Engineer: What is the target, and where does the binder sit on it?

Analyst: It is the SH3 domain-binding glutamic acid-rich-like protein 3 from Neopterygii, the large group of ray-finned fishes; the sequence may be one domain of it. The site is made of helical residues. One stretch offers R14, E15, Q18, Q19, E22, Q25, Y26 and S29; the other offers Y73, A74, F76, F77, Q78, L80, E81 and D82. So aromatic surface sits beside acidic side chains.

Engineer: Here are the sequences we start from. The binder is an antibody Fv, with chains marked H: and L:, and numbering runs sequentially along each chain.

Target: MALTIYYSSVSGSREVKQQQTEIFQYLDSMKMKYKALDIAVSNDIKQEMRQKTGNPTAMPPQIFNGEVYCGDYAIFFQALEDRKADEFFKASSSKSSTAFC
Starting binder: VH: QVQLVQSGGEVKKPGASVKVSCKASGYFLSLPAASWVRQAPGQGLEWMGWIDTLYSKTKYAQKVQGRVSMTIDTHTSTANMELRSLRSDDTAVYYCAKLRLLKSSSGYFRHIDVWGQGTTVTVSS VL: DVVMTQSPLSLPVTLGQPASISCRSSQSLVSSDGDNLLSWFQQRPGQSPRRLIYKASERASGVPDRFSGSGSGTDFTLKISRVEAEDVGVYYCMQYLQSSSTFGGGTKVEIK

Backbone model:
């Protein structure tokens, strides 16, 4: 598992800041290893995030496992509600096109 | 387990406004989306609208369009519904309800998961 | 708006016997993914509603297996295989295919 979280340290939105905190707190509480990339550090990091999601207007946070796109906060939240966090982060637990990661 | 706790009952005069609050509690979950449903005395359930902060969308029922405002403070996990220009036929129990999102190929559908205990609003002169 | 019609309006039942409640929609509730976007709620006397069924046939967590949902398109049924005293209340269907959700008028289940 090679988790990467794109986030923004300078988000102007309280909602985005809270979403990012919830993701990091979850990963930390589960003792999951991850890399955090701050899009505010460079425009190259932001463009990398947008290219990898395939969405030119994508906003942080965005969650990846290696090169596989796991989802944004909404999909992460839904996965937790469904008790399918493992499927969300592993990217390979389901074969359905509607599955997480 | 998510629980929704609503503010206390209110008595209002016609023409006034009412604001009903709904606080969610649950260790790992916030309240990103909520629906409001009301029930007049002895009547069935009437959907009033929903708000979704995940995709910044709001939808109101036509009957209350223009008189209702719905907000969510995600920091406190509190949904608020304000109904303005109250009439006697707005007398009802007002429920908040937590939404779950169902992803589909054409977008998202929103269905009700958990209900609050209800808030009685009485509008009388 | 999608009109939801429930029948019967009142359903007196004998304890231990089955009960069946109908819900019809003015339009198909089938999504592009083939899901039937209909929920059933139970409201016991003096209580707030609780969810029983979603996607027409999926039982919500903690709902006894004597409750089952079936149907597709425009015709839906909620069944209680053996009615218990705690099942008294009003049952509502709700469509969530359209962003403007609508409820059925309700079916009151009561013990004879």
């Amino acid at each position: 598992m090679a988790l990467t979280i794109y986030y923004s340290s300078v988000s102007g939105s309280r909602e985005v800041k809270q979403q990012q905190t919830e993701i990091f707190q979850y990963l930390d509480s589960m003792k999951m290893k991850y890399k955090a990339l701050d899009i505010a550090v460079s425009n190259d990091i932001k463009q990398e995030m947008r290219q990898k999601t395939g969405n030119p207007t994508a906003m942080p946070p965005q969650i990846f496992n290696g090169e596989v796109y796991c989802g944004d906060y909404a999909i992460f939240f839904q996965a937790l509600e469904d008790r399918k966090a493992d499927e969300f982060f592993k990217a390979s637990s389901s074969k359905s096109s509607t599955a997480f990661c | 387990q998510v629980q929704l706790v609503q503010s206390g009952g209110e008595v209002k005069k016609p023409g006034a406004s009412v604001k009903v609050s709904c606080k969610a509690s649950g260790y790992f979950l916030s309240l990103p989306a909520a629906s409001w449903v009301r029930q007049a005395p002895g009547q069935g359930l009437e959907w009033m609208g929903w708000i979704d902060t995940l995709y910044s969308k709001t939808k109101y029922a036509q009957k209350v369009q223009g008189r209702v405002s719905m907000t969510i403070d995600t920091h406190t996990s509190t949904a608020n519904m304000e109904l303005r220009s109250l009439r006697s036929d707005d007398t009802a129990v007002y429920y908040c309800a937590k939404l779950r999102l169902l992803k589909s190929s054409s977008g998202y559908f929103r269905h009700i998961d958990v209900w609050g205990q209800g808030t009685t609003v009485t509008v009388s002169s | 708006d999608v009109v939801m019609t429930q029948s019967p309006l009142s359903l007196p039942v004998t304890l231990g016997q089955p009960a069946s409640i109908s819900c019809r929609s003015s339009q198909s509730l089938v999504s592009s993914d083939g899901d039937n976007l209909l929920s059933w709620f139970q409201q016991r006397p003096g209580q707030s509603p609780r969810r029983l069924i979603y996607k027409a046939s999926e039982r919500a967590s903690g709902v006894p297996d004597r409750f089952s949902g079936s149907g597709s398109g425009t015709d839906f049924t909620l069944k209680i295989s053996r009615v218990e005293a705690e099942d008294v209340g009003v049952y509502y269907c709700m469509q969530y295919l359209q962003s403007s959700s609508t409820f059925g008028g309700g079916t009151k289940v009561e013990i004879k």

Analyst: Unprefixed residues are the target's. The structures and binding effects we discuss are plausible, but they are computed, not measured. In the starting model the heavy chain makes the contacts. H:P32 rests on F77, H:L54 on Y73 and A74, and H:Y55 on A74. H:K98 forms a salt bridge with E81. H:D113 sits near E81 too, negative beside negative.

Engineer: Take H:R100Y. In the reference, here the starting design, H:R100 lies against E81 and forms a salt bridge with D82. Does the tyrosine version have improved predicted binding?

Analyst: No, predicted binding declines, and the starting design remains the reference. The model gives no reliable placement for the tyrosine, so its contacts can't be read. A likely factor is the lost positive charge beside two acidic residues.

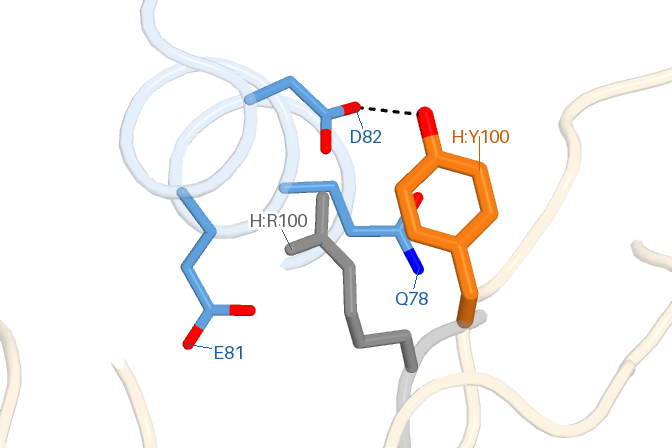
H:R100Y, with the old arginine in gray, the new tyrosine in orange and the target's Q78, E81 and D82 in blue. Only one of the repeated predictions is pictured each time, with dashes for its possible hydrogen bonds; only those that persist from model to model count as bonds in the text.

Engineer: True or false: H:R100A, at that same arginine, would boost the predicted affinity?

Analyst: False; predicted affinity goes down, and the reference is unchanged. Again the pose is too uncertain to read. Alanine is short and uncharged, so it probably can't replace the arginine's attraction to D82.

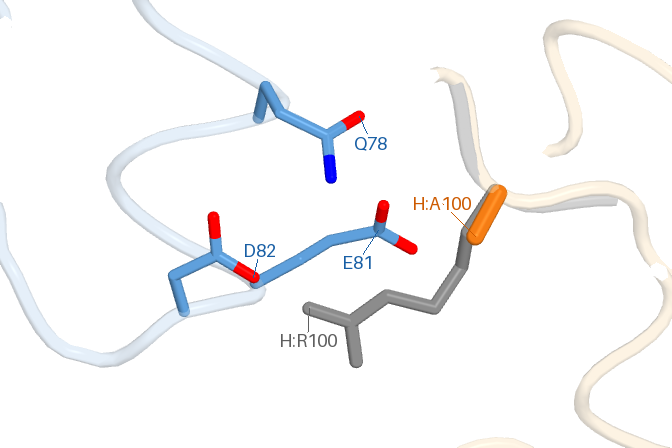
H:R100A, laid onto the earlier design's pose, near the target's Q78, E81 and D82.

Engineer: Next is H:L101V. H:L101 makes a hydrogen bond to Q78 through its backbone. What does the change do to expected affinity?

Analyst: Nothing meaningful; it is expected to hold steady, and the reference stays. Valine only grazes Q78, and the backbone hydrogen bond is no longer seen. Leucine and valine are both greasy side chains, which may be why the swap matters little.

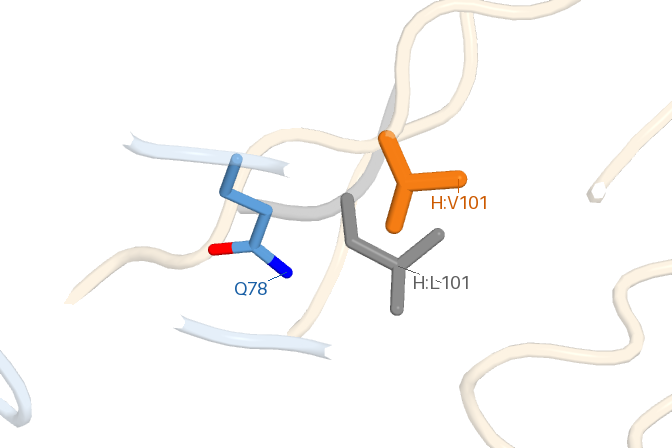
H:L101V beside the target's Q78.

Engineer: Now H:T53G. H:T53 has only a marginal contact with E15. True or false: with glycine, the binder is no longer predicted to bind as well as the reference?

Analyst: True, it is predicted to bind less well, so threonine stays. The glycine model is not dependable enough to show new contacts, and the slight contact before the change doesn't explain the decline.

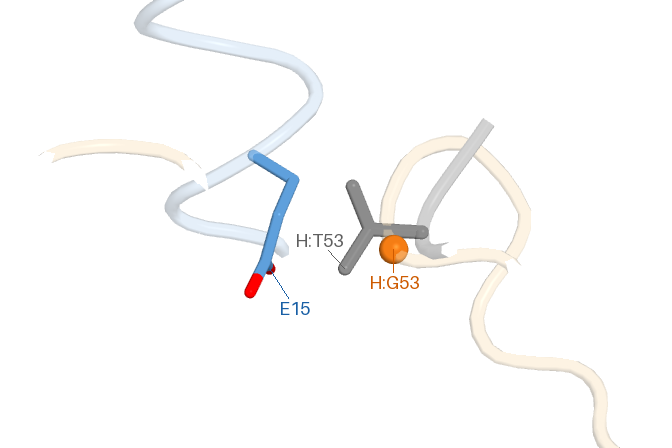
H:T53G near the target's E15.

Engineer: This candidate has three changes: H:S30L, H:R100A and H:L101R. H:S30 lightly touches E22, Y73 and F77, H:R100 engages E81 and D82, and H:L101 has its backbone bond to Q78. Is modelled binding improved?

Analyst: No, modelled binding declines, and none of the three is carried forward. No trustworthy pose emerges. H:R100A also lowers predicted affinity alone, so it may contribute, but this candidate can't divide the blame.

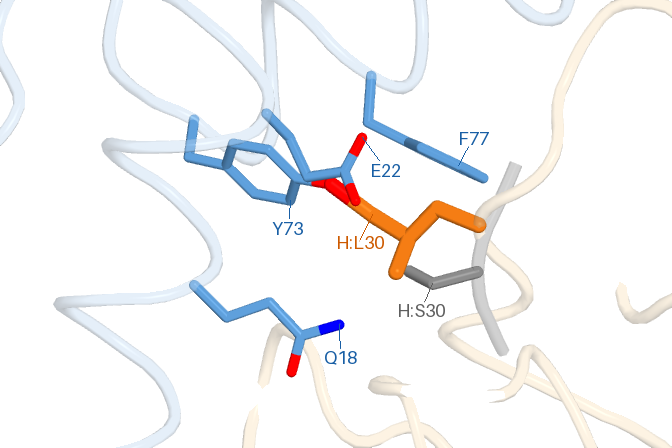
H:S30L, from the triple change, near the target's Q18, E22, Y73 and F77.

Engineer: Then H:L101R alone, replacing the leucine whose backbone bonds to Q78. True or false: it would boost predicted affinity?

Analyst: False; predicted affinity goes down, and the starting design is still the reference. The arginine's placement is unreliable, so the contacts leave the cause open.

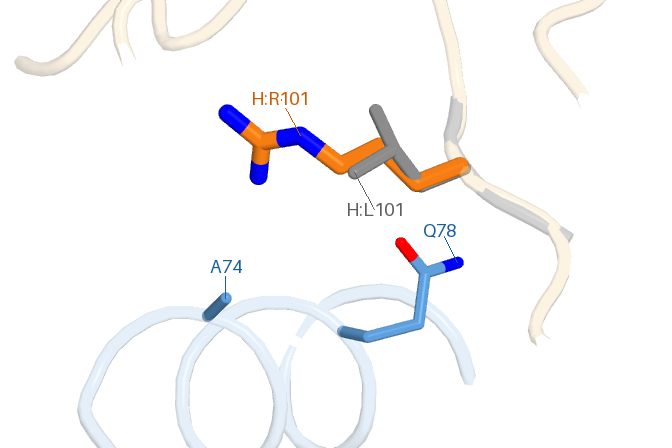
H:L101R, laid onto the earlier design's pose, near the target's A74 and Q78.

Engineer: Consider H:P32R. The proline rests on F77. What does arginine do to predicted affinity?

Analyst: It raises it, by a large margin, and H:P32R is carried into a new reference. H:R32 forms salt bridges with E15 and E22, hydrogen-bonds to Y73, and lies against Y73 and F77. Nearby, H:L29 now meets E22 and L80, and the backbone of H:S30 bonds to E22. The backbone bond from H:L101 to Q78 and the contact between H:K103 and I75 disappear, as does the crowding of H:D113 against E81. A plausible reason is that arginine is long and positively charged, so it can reach acidic and aromatic neighbors that proline cannot.

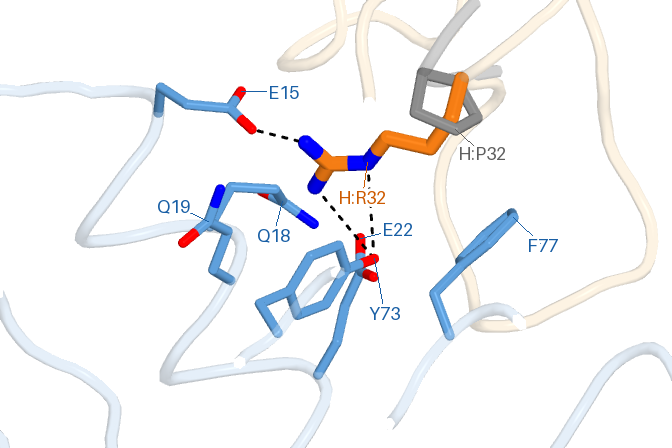
H:P32R among the target's E15, Q18, Q19, E22, Y73 and F77.

Engineer: With H:R32 in place, H:R100A comes up again. H:R100 now also hydrogen-bonds to the backbone of E81, besides lying against that residue and bridging to D82. True or false: the alanine version is no longer predicted to bind as well as the reference?

Analyst: True, it is predicted to bind less well, and H:R100 stays. Alanine just brushes E81. The backbone bond from H:L101 to Q78 returns, but H:Y55 loses its hydrogen bond to Q78 and H:D113 is again close to E81. The missing positive charge is the likeliest explanation.

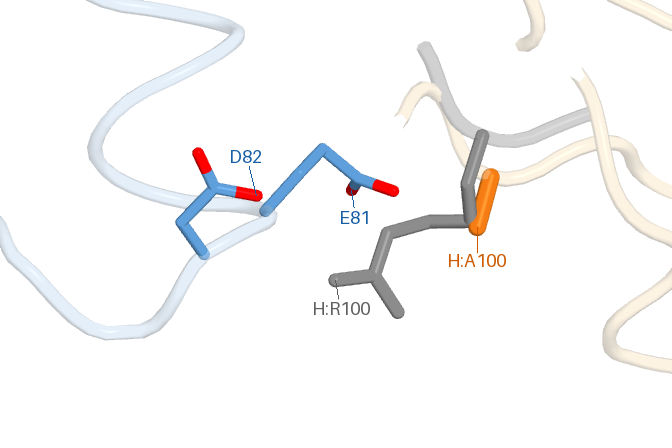
H:R100A beside the target's E81 and D82.

Engineer: What about H:L54A? H:L54 rests against Y73, A74 and F77. Is binding expected to improve?

Analyst: No, it is expected to decline sharply, so leucine stays. The alanine has only faint contact with Q19 and A74, and the whole pose shifts. H:F28 leaves Y26 and the backbone of H:S30 loses its bond to E22, while H:Y55 picks up D72. Alanine is probably too small to cover the aromatic surface.

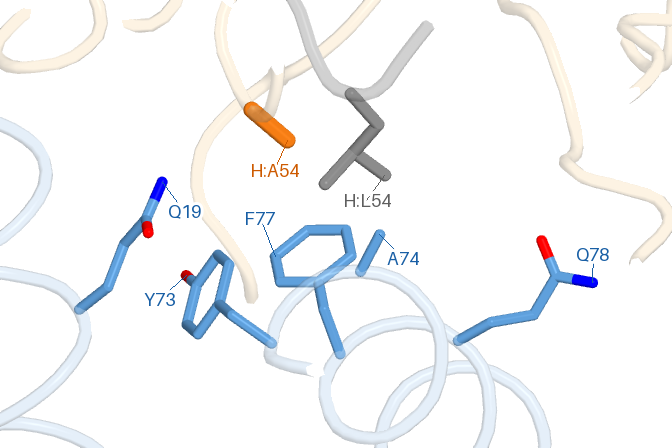
H:L54A near the target's Q19, Y73, A74, F77 and Q78.

Engineer: Another triple: H:F28A, H:S30H and H:Y55F. H:F28 covers Y26 and L80. H:S30 bonds to E22 through both backbone and side chain. H:Y55 lies on A74 and hydrogen-bonds to Q78. True or false: together they boost computed affinity?

Analyst: False; computed affinity goes down by a large margin, and all three are dropped. H:A28 has no lasting contact with the target. H:H30 reaches Q18 and E22, with hydrogen bonds to both. H:F55 keeps A74 but not the bond to Q78. Lost greasy contact at H:28 may matter, but the changes came together and can't be ranked.

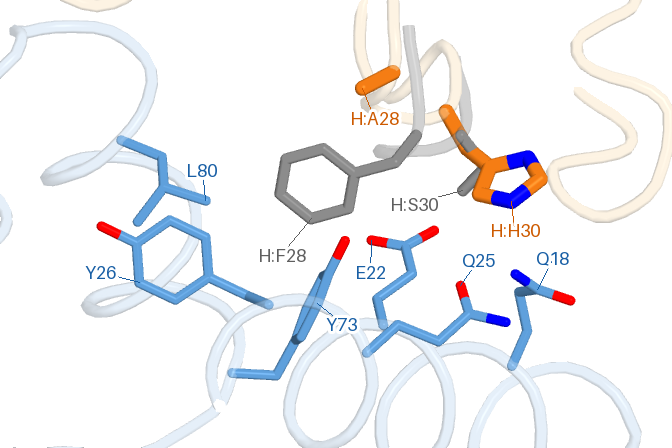
H:S30H and H:F28A near the target's Q18, E22, Q25, Y26, Y73 and L80.

Engineer: H:L101R returns, now on the reference with H:R32. There H:L101 only skims Q78. What does the arginine do to predicted affinity?

Analyst: It raises it, and H:L101R joins H:P32R in the new reference. H:R101 lies against Q78, bonds to it through its backbone, and forms a salt bridge with E81. H:Y55 gives up its hydrogen bond to Q78. The attraction between opposite charges is a reasonable explanation here. The same change lowers predicted affinity in the starting design, so its value depends on the surroundings.

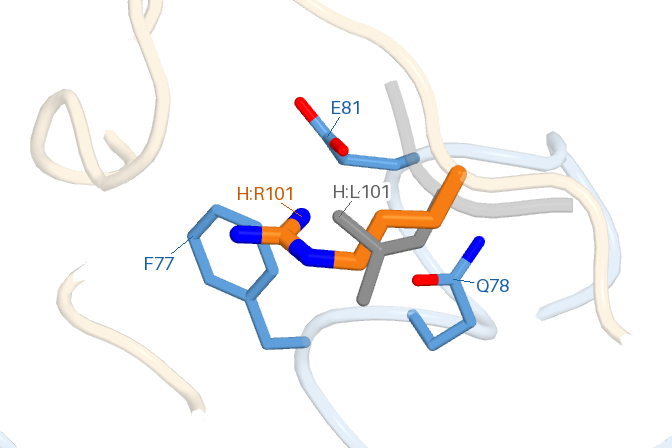
H:L101R near the target's F77, Q78 and E81.

Engineer: Next, H:S30N. The serine bonds to E22 through both its backbone and its side chain. True or false: with asparagine, the binder is no longer expected to bind as well as the reference?

Analyst: True, it is expected to bind less well, and serine stays. Asparagine keeps the backbone bond and rests against E22, but the side-chain hydrogen bond is gone. H:R101 also loses its packing against Q78. The lost side-chain bond may be part of the cause.

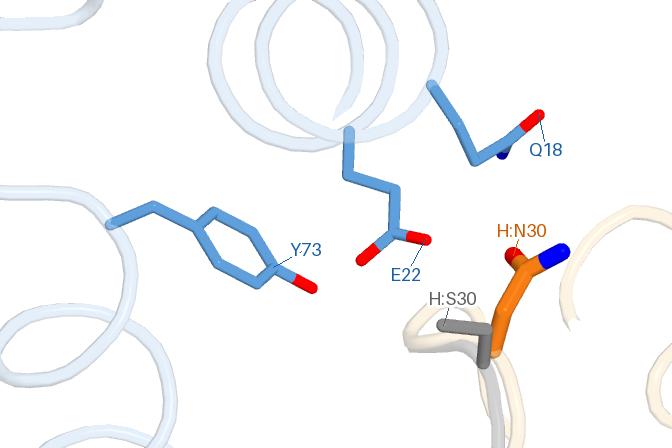
H:S30N near the target's Q18, E22 and Y73.

Engineer: Now H:R32F, H:L54M and H:R100N together. H:R32 bridges to E15 and E22, bonds to Y73 and covers Y73 and F77. H:L54 covers Y73, A74 and F77. H:R100 holds E81 and D82. Is predicted binding improved?

Analyst: No, predicted binding declines by a large margin, and the reference keeps all three original residues. The pose is too uncertain to reveal new contacts. Two positive charges leave an acidic area at once, which probably hurts, though the share of each change is unknown.

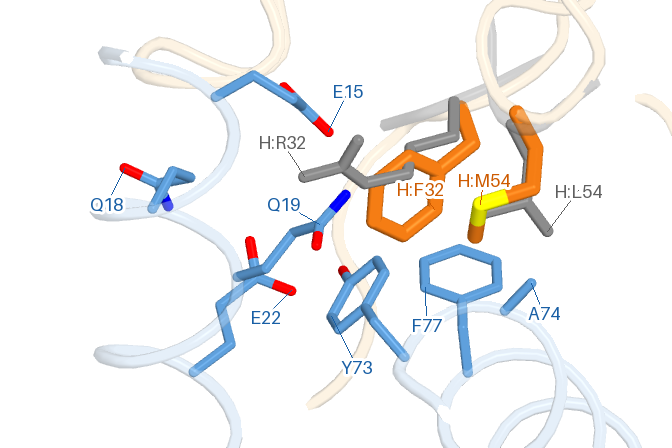
H:R32F and H:L54M, laid onto the earlier design's pose, near the target's E15, Q18, Q19, E22, Y73, A74 and F77.

Engineer: Then H:L54M alone, where leucine covers Y73, A74 and F77. True or false: it would boost modelled affinity?

Analyst: True, modelled affinity goes up, and H:L54M is carried forward. Methionine touches the same three residues, while H:R101 loses its packing on Q78 and its salt bridge with E81. These contacts don't explain the gain. Methionine is at least a greasy side chain like leucine, so the character of the position is kept.

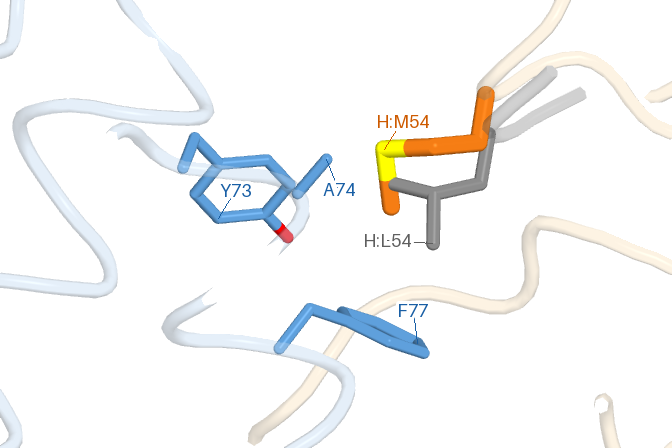
H:L54M on the target's Y73, A74 and F77.

Engineer: A new triple: H:Y27R, H:F28I and H:S56N. H:Y27 has slight contact with L80 and E81, H:F28 covers Y26 and L80, and H:S56 has no steady contact. What do they do to predicted affinity?

Analyst: They raise it, and all three enter the new reference. H:R27 forms a salt bridge with E81, and H:I28 now rests against E22 and Q25. H:N56 still has no lasting contact. The new charge pairing is a plausible contributor, but nothing here isolates it from the other two changes.

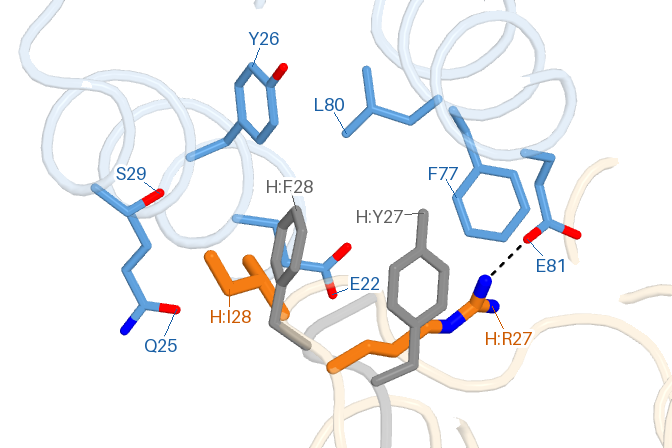
H:F28I and H:Y27R near the target's E22, Q25, Y26, S29, F77, L80 and E81.

Engineer: On that reference, try H:R100G. The arginine still bonds to the backbone of E81, lies against that residue and bridges to D82. True or false: the glycine version is no longer predicted to bind as well?

Analyst: True, it is predicted to bind less well, so H:R100 is kept. Glycine makes only slight contact with E81. With no side chain to carry a charge, it probably gives up the attraction to D82.

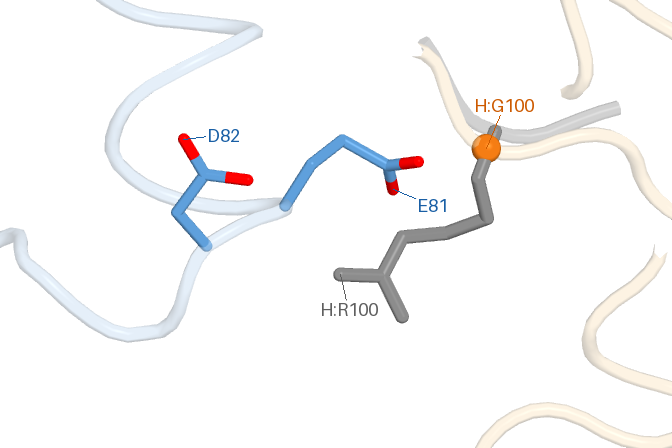
H:R100G beside the target's E81 and D82.

Engineer: And H:M54D? Methionine covers Y73, A74 and F77. Is computed binding improved?

Analyst: No, computed binding declines by a large margin, and methionine stays. Aspartate still meets Y73 and A74 but not F77, and the binder adopts a different pose. A negative, strongly polar side chain is likely a poor match for this largely greasy patch.

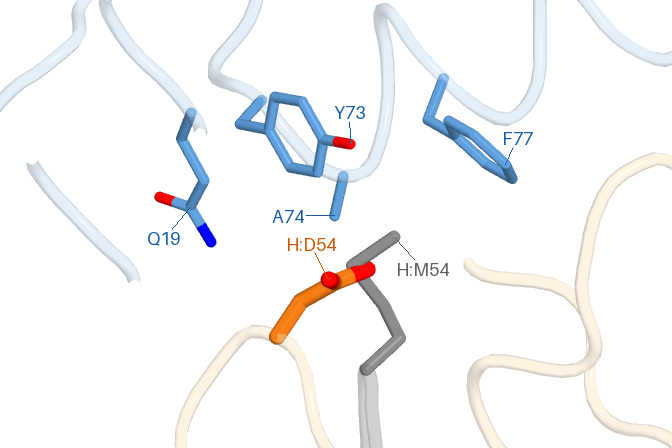
H:M54D near the target's Q19, Y73, A74 and F77.

Engineer: Next is H:R32Q. H:R32 bridges to E15 and E22, bonds to Y73 and covers Y73 and F77. True or false: glutamine would boost expected affinity?

Analyst: False; affinity is expected to stay level, and the reference keeps arginine. Glutamine rests only on F77, and H:T74 loses its hydrogen bond to E15. With so many contacts gone, a drop would seem natural, so the contacts don't explain this result.

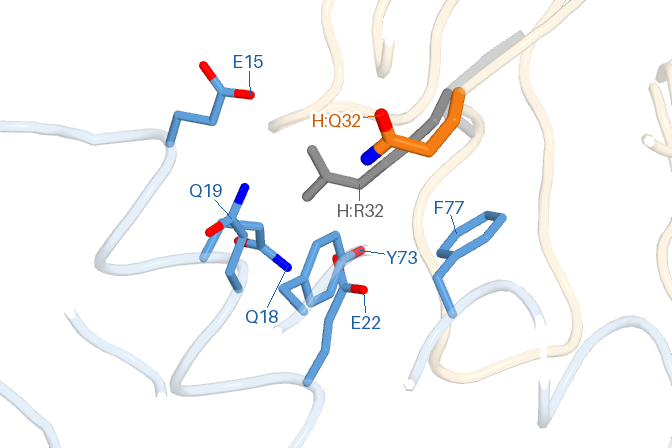
H:R32Q near the target's E15, Q18, Q19, E22, Y73 and F77.

Engineer: So which design stands as the overall best?

Analyst: The reference carrying H:Y27R, H:F28I, H:P32R, H:L54M, H:S56N and H:L101R. Its predicted affinity is far above the starting design's, and its modelled interface is confident.

Overall best binder: VH: QVQLVQSGGEVKKPGASVKVSCKASGRILSLRAASWVRQAPGQGLEWMGWIDTMYNKTKYAQKVQGRVSMTIDTHTSTANMELRSLRSDDTAVYYCAKLRRLKSSSGYFRHIDVWGQGTTVTVSS VL: DVVMTQSPLSLPVTLGQPASISCRSSQSLVSSDGDNLLSWFQQRPGQSPRRLIYKASERASGVPDRFSGSGSGTDFTLKISRVEAEDVGVYYCMQYLQSSSTFGGGTKVEIK

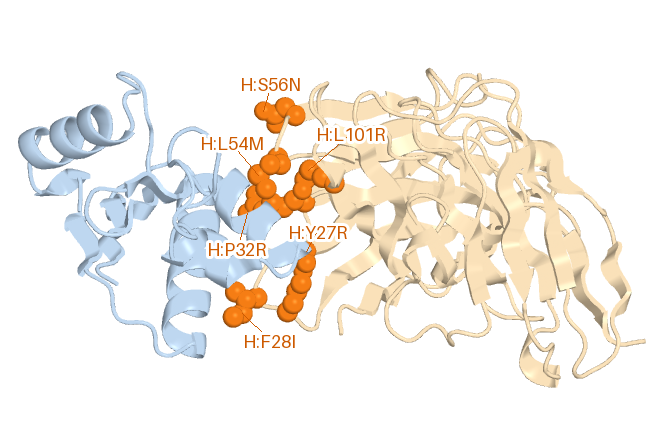
The whole final complex, with the target in pale blue, the binder in pale orange, and the side chains that differ from the start as orange spheres.

Engineer: What does this target want from a binder?

Analyst: The predictions favor positive charge facing the acidic residues and a greasy side chain on the aromatic patch. H:R100 is the most consistent case: tyrosine, alanine and glycine each lower predicted affinity there, so keep arginine by E81 and D82.

At H:54, favor a sizeable greasy side chain over Y73, A74 and F77. Methionine is predicted to beat leucine, while alanine and aspartate cost a great deal. Avoid small or negative residues there.

At H:32, arginine is a large predicted gain over proline. Glutamine later matches it, so a long polar side chain may be enough, and the salt bridges to E15 and E22 aren't proven essential.

At H:30, keep serine, which bonds to E22. Asparagine alone lowers predicted affinity; leucine and histidine appear only in losing combinations.

Engineer: And the less certain positions?

Analyst: H:101 depends on context. Arginine is predicted to help only once H:R32 is present, and in the final model its only listed contact is the backbone bond to Q78. Arginine at H:27 and isoleucine at H:28 are favored as part of a group, without separate proof. Keep H:T53 as well, since glycine is predicted to weaken binding for reasons the contacts don't show.